User: The target is the Hpt domain-containing protein from Poseidonocella sedimentorum.

Target sequence: MGKVSELRRTECAGLEAAPLEILTRVLDPYQAEEVLCNALEELAVRLGHLERICAARDEAGIRMAASGVSKVAGRLGMIRLVQVAGDLQQSLSNDDQVARAAIEARLMRLGEASLMAFWERQEYGC

Starting binder: MSFLHRVLIIILAINPKRKHILKKHNITREIFEEVVRDLEKDGDIDSEKAEKLRRIGLEYYDS

Co-folded model of the target and the binder:
Amino acid sequence: MGKVSELRRTECAGLEAAPLEILTRVLDPYQAEEVLCNALEELAVRLGHLERICAARDEAGIRMAASGVSKVAGRLGMIRLVQVAGDLQQSLSNDDQVARAAIEARLMRLGEASLMAFWERQEYGC
Amino acid sequence: MSFLHRVLIIILAINPKRKHILKKHNITREIFEEVVRDLEKDGDIDSEKAEKLRRIGLEYYDS
């Protein structure tokens, strides 16, 4: 049974159409591009804010900021980033600062990587 | 090097028409050049991508 789970991993995790991708099909190209880039800028600002709040160890702030990252990432179809933002939120129920810090670092790296993947997708997948 | 600056410059590469983010977020020529250098040094972008970003910066900061 493990093989079936492995083979369906990529099909289940990353194949749903992103909400913004669906929206771009009903907008003219310039409106669609504006909506997408506004969401990307919002994601960047929210990730920067989360980084600062994590450094301050404000747990309530971290939960809310991670939720905001998750929502924007979901609209962009960044499924992996949504999962890690969820992991950060769950880690706040554990009193384990080392685990939380590791998830925070992973989230920031994945955020940058996800934006880089968007750039590469436009260059090669358009 | 600010995380925000790195991701904003990546966003500018995604849509070069949004150069206004450089002024909005106070990204100076020096910051822009440092970010591109660091992205290339870290292996996050190849030389082709780095050249594209440098051209965008030249067009904006020299205008």
């Amino acid at each position: 049974m493990g093989k079936v789970s492995e083979l369906r991993r990529t099909e289940c995790a990353g194949l749903e159409a992103a909400p913004l991708e669906i929206l771009t099909r009903v907008l003219d190209p310039y409106q669609a591009e504006e909506v997408l880039c506004n969401a990307l800028e919002e994601l960047a600002v929210r990730l920067g804010h989360l980084e600062r709040i994590c450094a301050a160890r404000d747990e309530a702030g971290i939960r809310m900021a991670a939720s905001g990252v998750s929502k924007v990432a979901g609209r962009l179809g960044m499924i992996r980033l949504v999962q890690v933002a969820g992991d950060l939120q769950q880690s706040l129920s554990n009193d384990d600062q080392v685990a939380r810090a590791a998830i925070e670092a992973r989230l920031m790296r994945l955020g940058e990587a996800s934006l880089m993947a968007f750039w590469e997708r436009q260059e090669y997948g358009c | 090097m600010s995380f925000l600056h790195r991701v904003l410059i990546i966003i500018l590469a995604i849509n070069p028409k949004r150069k206004h983010i450089l002024k909005k977020h106070n990204i100076t020529r020096e910051i822009f050049e440092e970010v591109v250098r660091d992205l290339e040094k870290d292996g996050d972008i190849d030389s082709e991508k780095a050249e594209k970003l440098r051209r965008i910066g030249l067009e904006y900061y020299d205008s």

All structures and binding effects here are computed predictions, not experimental findings.

As a first step, what would you anticipate for binding from K24M/L39G in the binder?

Advisor: A large predicted decline. Binder K24 forms a salt bridge with target E41, while binder L39 only grazes target E112 and M116. The variant has no reliable pose. Methionine removes the charge and glycine may loosen helix 3, so either could be responsible.

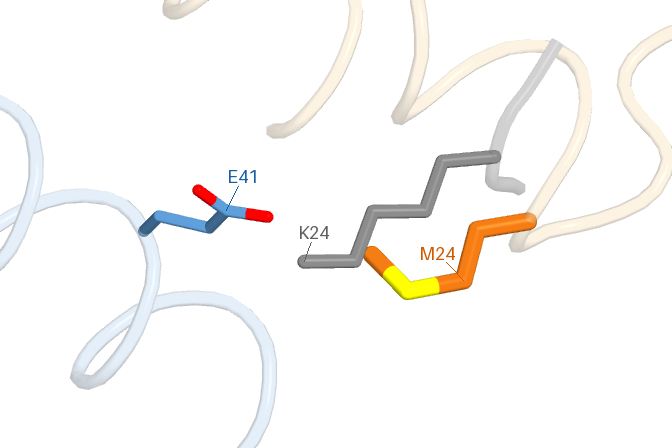
K24M near target E41, with the old side chain gray, the new one orange and target residues blue. The close-ups each come from a single predicted structure, whose polar contacts are dashed; a bond that most other predictions lack is treated as absent in the text.

User: Does F3M/K52A push affinity up or down?

Advisor: Down, sharply, in the prediction. Binder F3 rests against target L47, E51 and M108, and binder K52 pairs with target E123. Alanine cannot keep that pairing, but the variant's placement is uncertain and the two effects cannot be separated. The starting design stays.

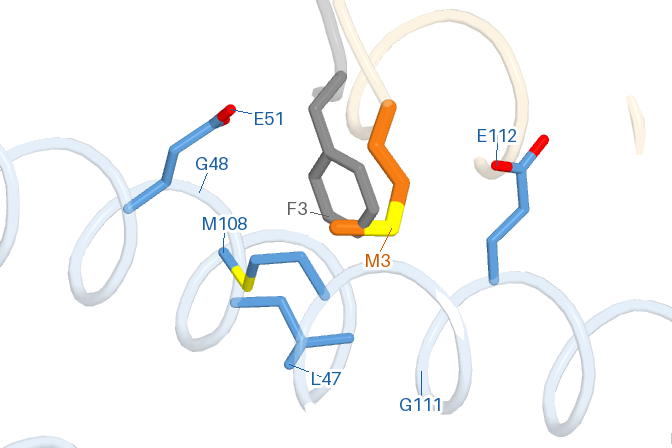
F3M among target L47, E51 and M108.

User: Does F3L alone make a better or a worse binder?

Advisor: A far better one, as modelled. Leucine keeps the contacts with target L47, E51 and M108 and adds a backbone hydrogen bond to E51. Binder L8 gains target A44, while binder I45 loses target W119. The smaller side chain may let helix 1 settle more snugly. This becomes the best design so far.

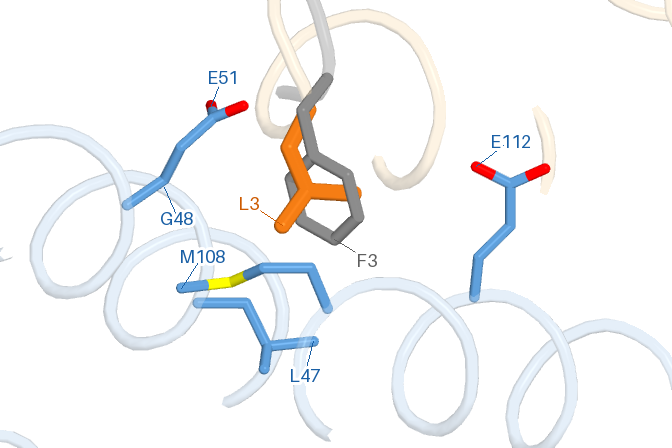
F3L beside target L47, E51 and M108.

User: Is adding K49Q bad news for binding?

Advisor: Yes, predicted binding suffers badly. Binder K49 lies against target W119 and forms a salt bridge with target E120. Glutamine keeps only W119, and binder I11 loses target L115. The positive charge probably matters at this acidic patch.

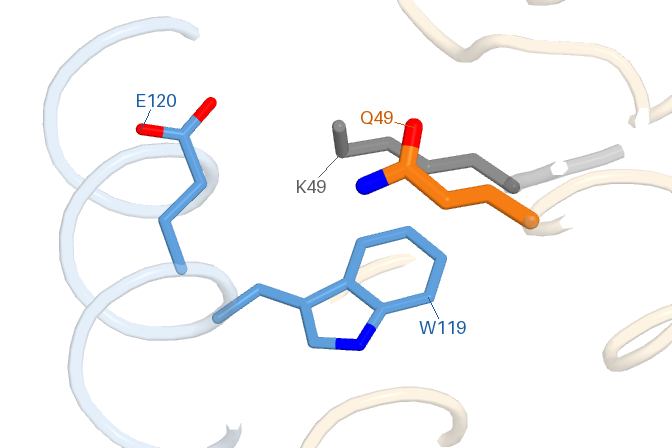
K49Q with target W119 and E120.

User: What would you expect from I10R?

Advisor: A steep computed decline. Binder I10 nestles against target E112, L115 and M116. Arginine pairs with E112 and still touches M116, but leaves L115, and the binder shifts. A salt bridge seems a poor trade for nonpolar packing here.

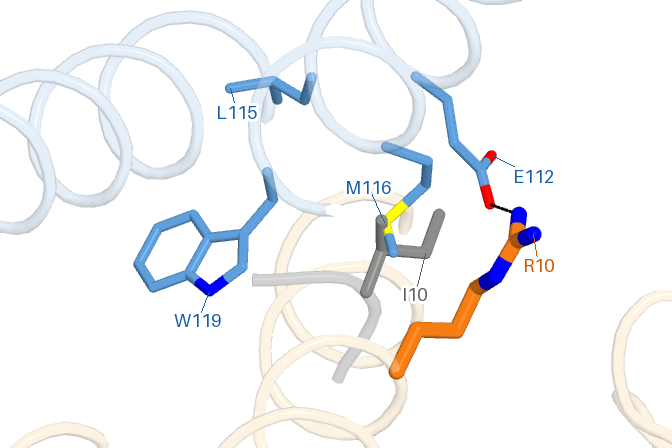
I10R near target E112, L115 and M116.

User: Which way does K17V move affinity?

Advisor: Down, the prediction says. Binder K17, in a loop, only brushes target E33, and valine makes no lasting contact. So faint a contact explains little, though the lysine's charge may suit the acidic surroundings.

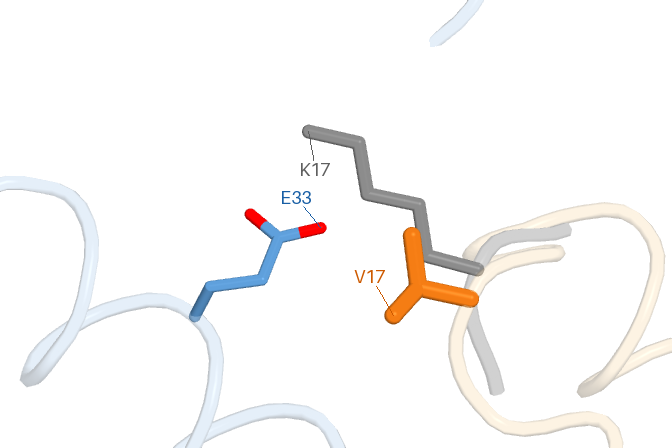
K17V beside target E33.

User: Is the binder better or worse with L3F/R18F?

Advisor: Much worse, by prediction. Restoring binder F3 costs the backbone hydrogen bond to target E51. At binder position 18, phenylalanine touches target C37 and N38 but loses arginine's hydrogen bond to N38 and salt bridges to target E34 and E41. The reversal undoes an earlier gain, so the share due to R18F is unclear.

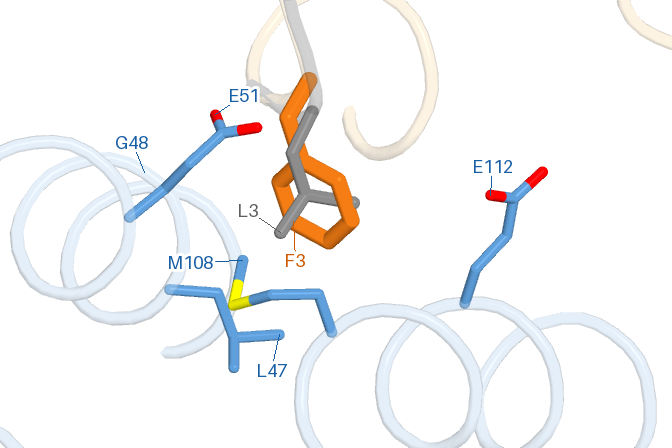
L3F among target L47, E51 and M108.

User: Does S2N/K49N spell trouble?

Advisor: Yes, modelled binding falls greatly. Binder position 2 loses a faint contact with target E51. Binder N49 gives up target W119 and E120, merely skimming E123. The pose shifts, and binder L3 loses target E51 and M108. Given K49Q, the missing lysine is a plausible cause, though not isolated here.

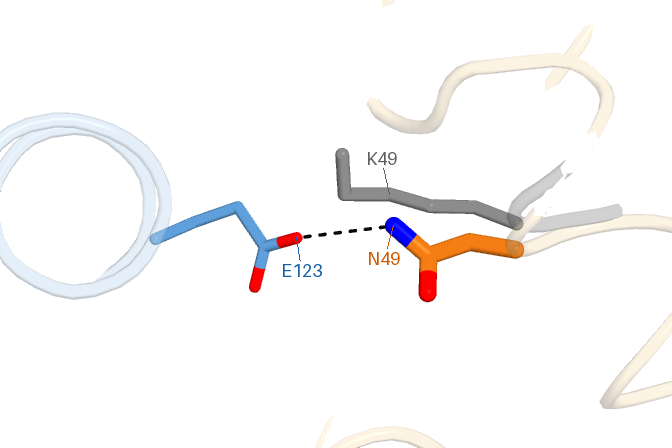
K49N near target E123, with the old binder laid onto the new pose.

User: What outcome do you anticipate for L8Q?

Advisor: A large predicted decline. Binder L8 on helix 1 sits against target A44, and with glutamine no dependable pose emerges. A polar amide is probably a poor partner for alanine's methyl group.

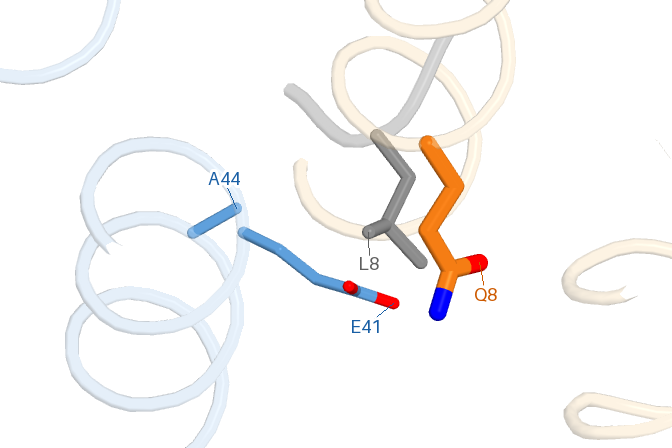
L8Q with target E41 and A44.

User: Does L39N/L53I send affinity up or down?

Advisor: Far down, as computed, with no trustworthy pose. Binder L39 hardly reaches the target, while binder L53 leans on target W119. Asparagine might disturb the binder's own packing, or isoleucine's branching might fit the tryptophan poorly. The best design so far still carries only F3L.

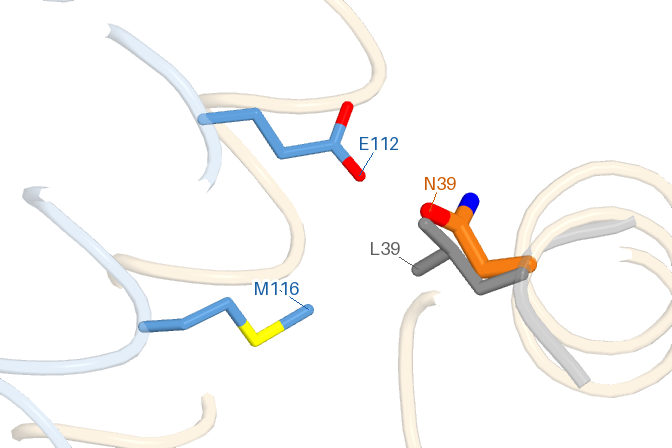
L39N near target E112 and M116, with the variant laid onto the earlier design's pose.

User: Would A13G/K24R give a better or a worse binder?

Advisor: A better one, in the prediction. Binder A13 packs against target W119, whereas glycine makes a backbone hydrogen bond to it, perhaps because losing the methyl allows a closer approach. Binder R24 keeps the salt bridge to target E41, and binder K49 replaces K52 as the partner of target E123. Both substitutions carry forward, with their separate effects unresolved at this step.

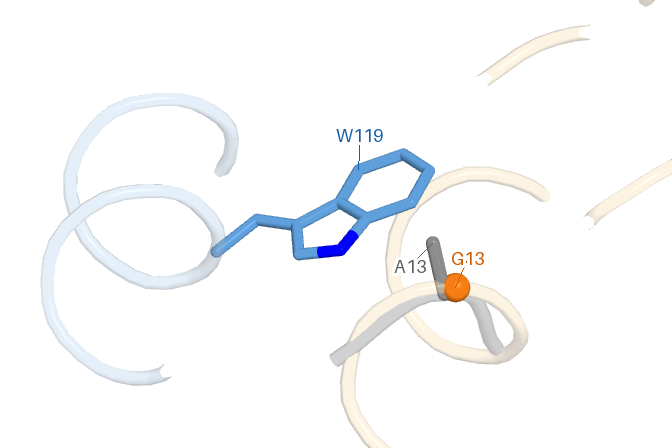
A13G beside target W119.

User: Real talk, is I14N/R18F bad news?

Advisor: Yes, predicted binding suffers heavily. Binder I14 covers target L40, F118 and W119, and binder R18 bonds with target N38 and E41. The variant cannot be placed reliably. Putting a polar group on a hydrophobic patch and a nonpolar ring at a polar one may hurt in both places.

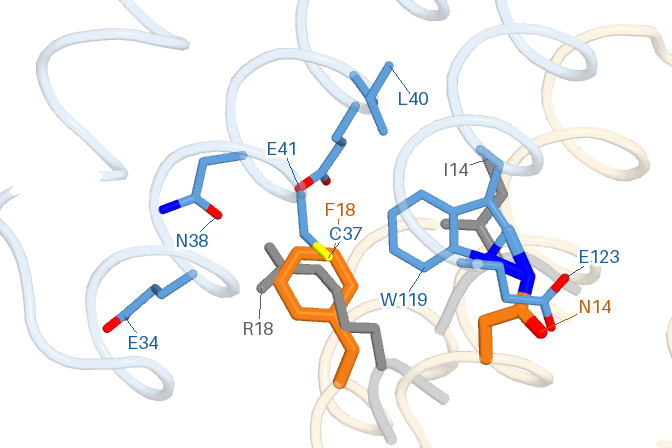
I14N/R18F with target C37, N38, L40, E41 and W119.

User: What should I expect from I45V?

Advisor: Essentially no predicted change. Either residue in this binder loop touches target M116, so the extra methyl seems dispensable. Binder N15 gains packing against target E33, but the substitution is not kept.

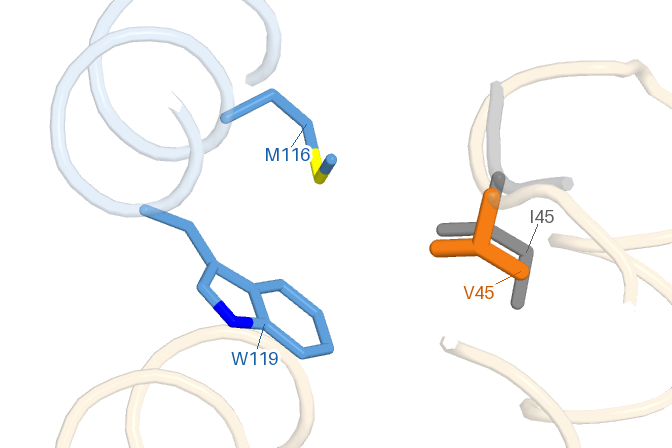
I45V near target M116 and W119.

User: Does K49M raise or lower affinity?

Advisor: It lowers the computed affinity greatly. Binder K49 now lies along target M116 and W119 and pairs with E123, and methionine yields no convincing pose. It offers similar length without the charge, again suggesting that the charge matters.

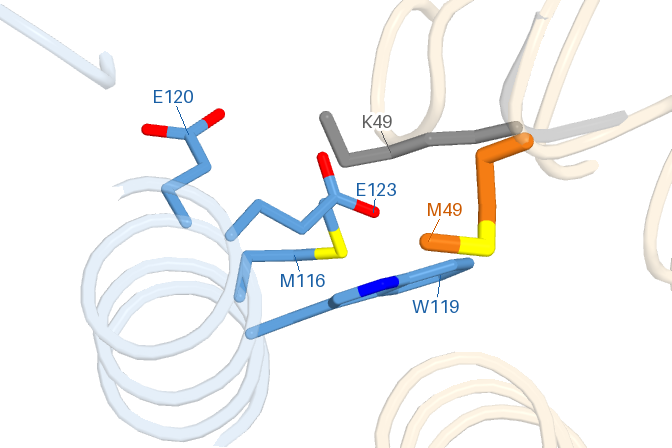
K49M near target M116, W119, E120 and E123, with the variant laid onto the earlier design's pose.

User: Better or worse with I10V/K49A?

Advisor: Far worse, as modelled, and the pose is uncertain. Valine offers less surface to target E112, L115 and M116, and alanine cannot bridge to target E123. Losing binder K49 could suffice, so this says little about I10V alone.

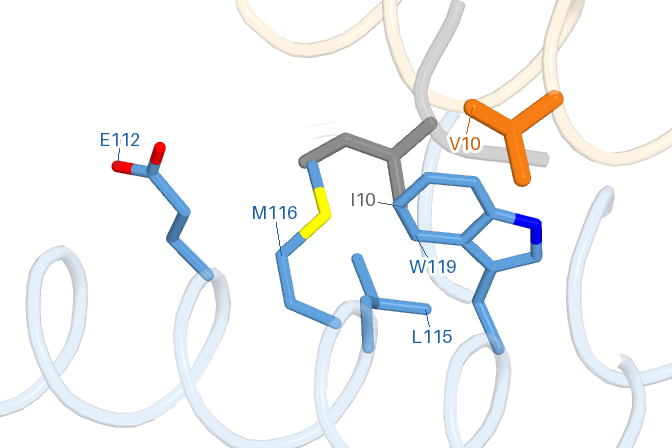
I10V among target E112, L115 and M116.

User: Is L4Q/V7L bad news for binding?

Advisor: No, good news: predicted binding rises. Binder Q4 keeps leucine's contact with target V45 and adds a hydrogen bond to target R52. Binder L7 retains target A44, E112 and L115 and also reaches L47. Binder I11 and N15 gain packing against target E41 and E33, respectively. The new bond, fuller packing or both may help, and the pair joins the best design so far.

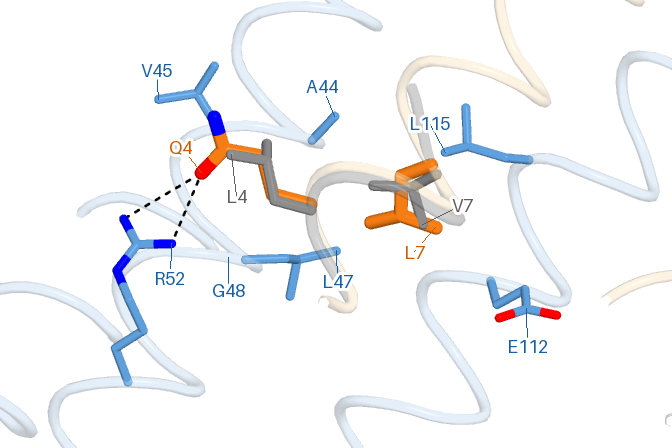
L4Q/V7L with target A44, V45, L47, R52, E112 and L115.

User: What would you anticipate from R24K?

Advisor: Essentially no change in the prediction. Both residues form a salt bridge with target E41, which hints that A13G drove the gain seen with A13G/K24R. Binder R24 stays.

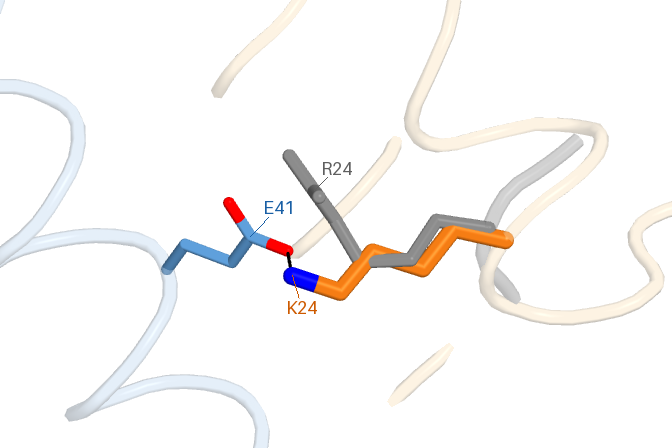
R24K beside target E41.

User: Does I11T push affinity up or down?

Advisor: Neither, the prediction suggests. Threonine keeps target L40 and L115 but loses E41. Elsewhere, gains such as binder L8 against target E41 may offset losses such as binder L3's hydrogen bond to target E51. Binder I11 stays.

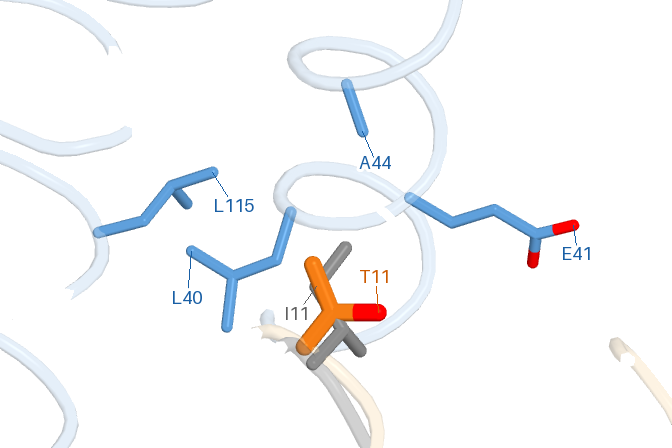
I11T near target L40, E41 and L115.

User: Which design is best overall?

Advisor: The one carrying F3L/L4Q/V7L/A13G/K24R, predicted to bind far better than the start, with a confidently modelled interface.

Final sequence: MSLQHRLLIIILGINPKRKHILKRHNITREIFEEVVRDLEKDGDIDSEKAEKLRRIGLEYYDS

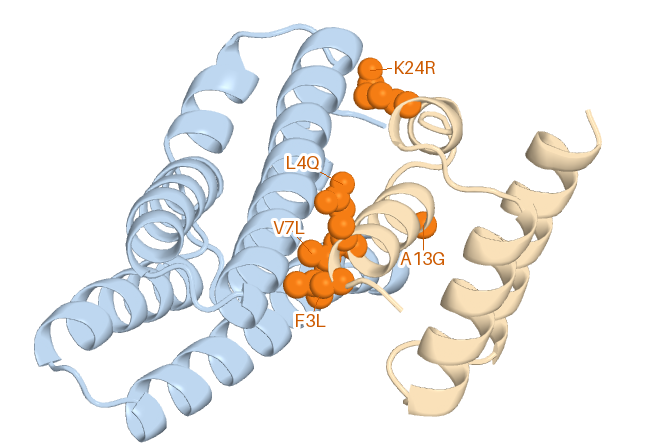
The final complex, with the target pale blue, the binder pale orange and side chains that differ from the start as orange spheres.

User: What does this target want from a binder?

Advisor: The predictions favor a nonpolar face on helix 1, with binder L3, L7, L8, I10 and I14 covering target L40, A44, L47, M108, L115, M116 and W119. Leucine beats phenylalanine at position 3. Binder Q4 and G13 add hydrogen bonds to target R52 and W119, though each arrives alongside another substitution.

Around that face, they favor positive residues facing glutamates: binder R18 and either arginine or lysine at 24 for target E41, and especially binder K49 for target E120 or E123. Binder positions 11 and 45 tolerate threonine and valine, respectively.

They disfavor removing the charge at binder position 49, valine at 17, glutamine at 8 and arginine at 10. Changes at binder positions 14, 18, 39 and 53 also warrant caution, although that evidence comes only from paired substitutions.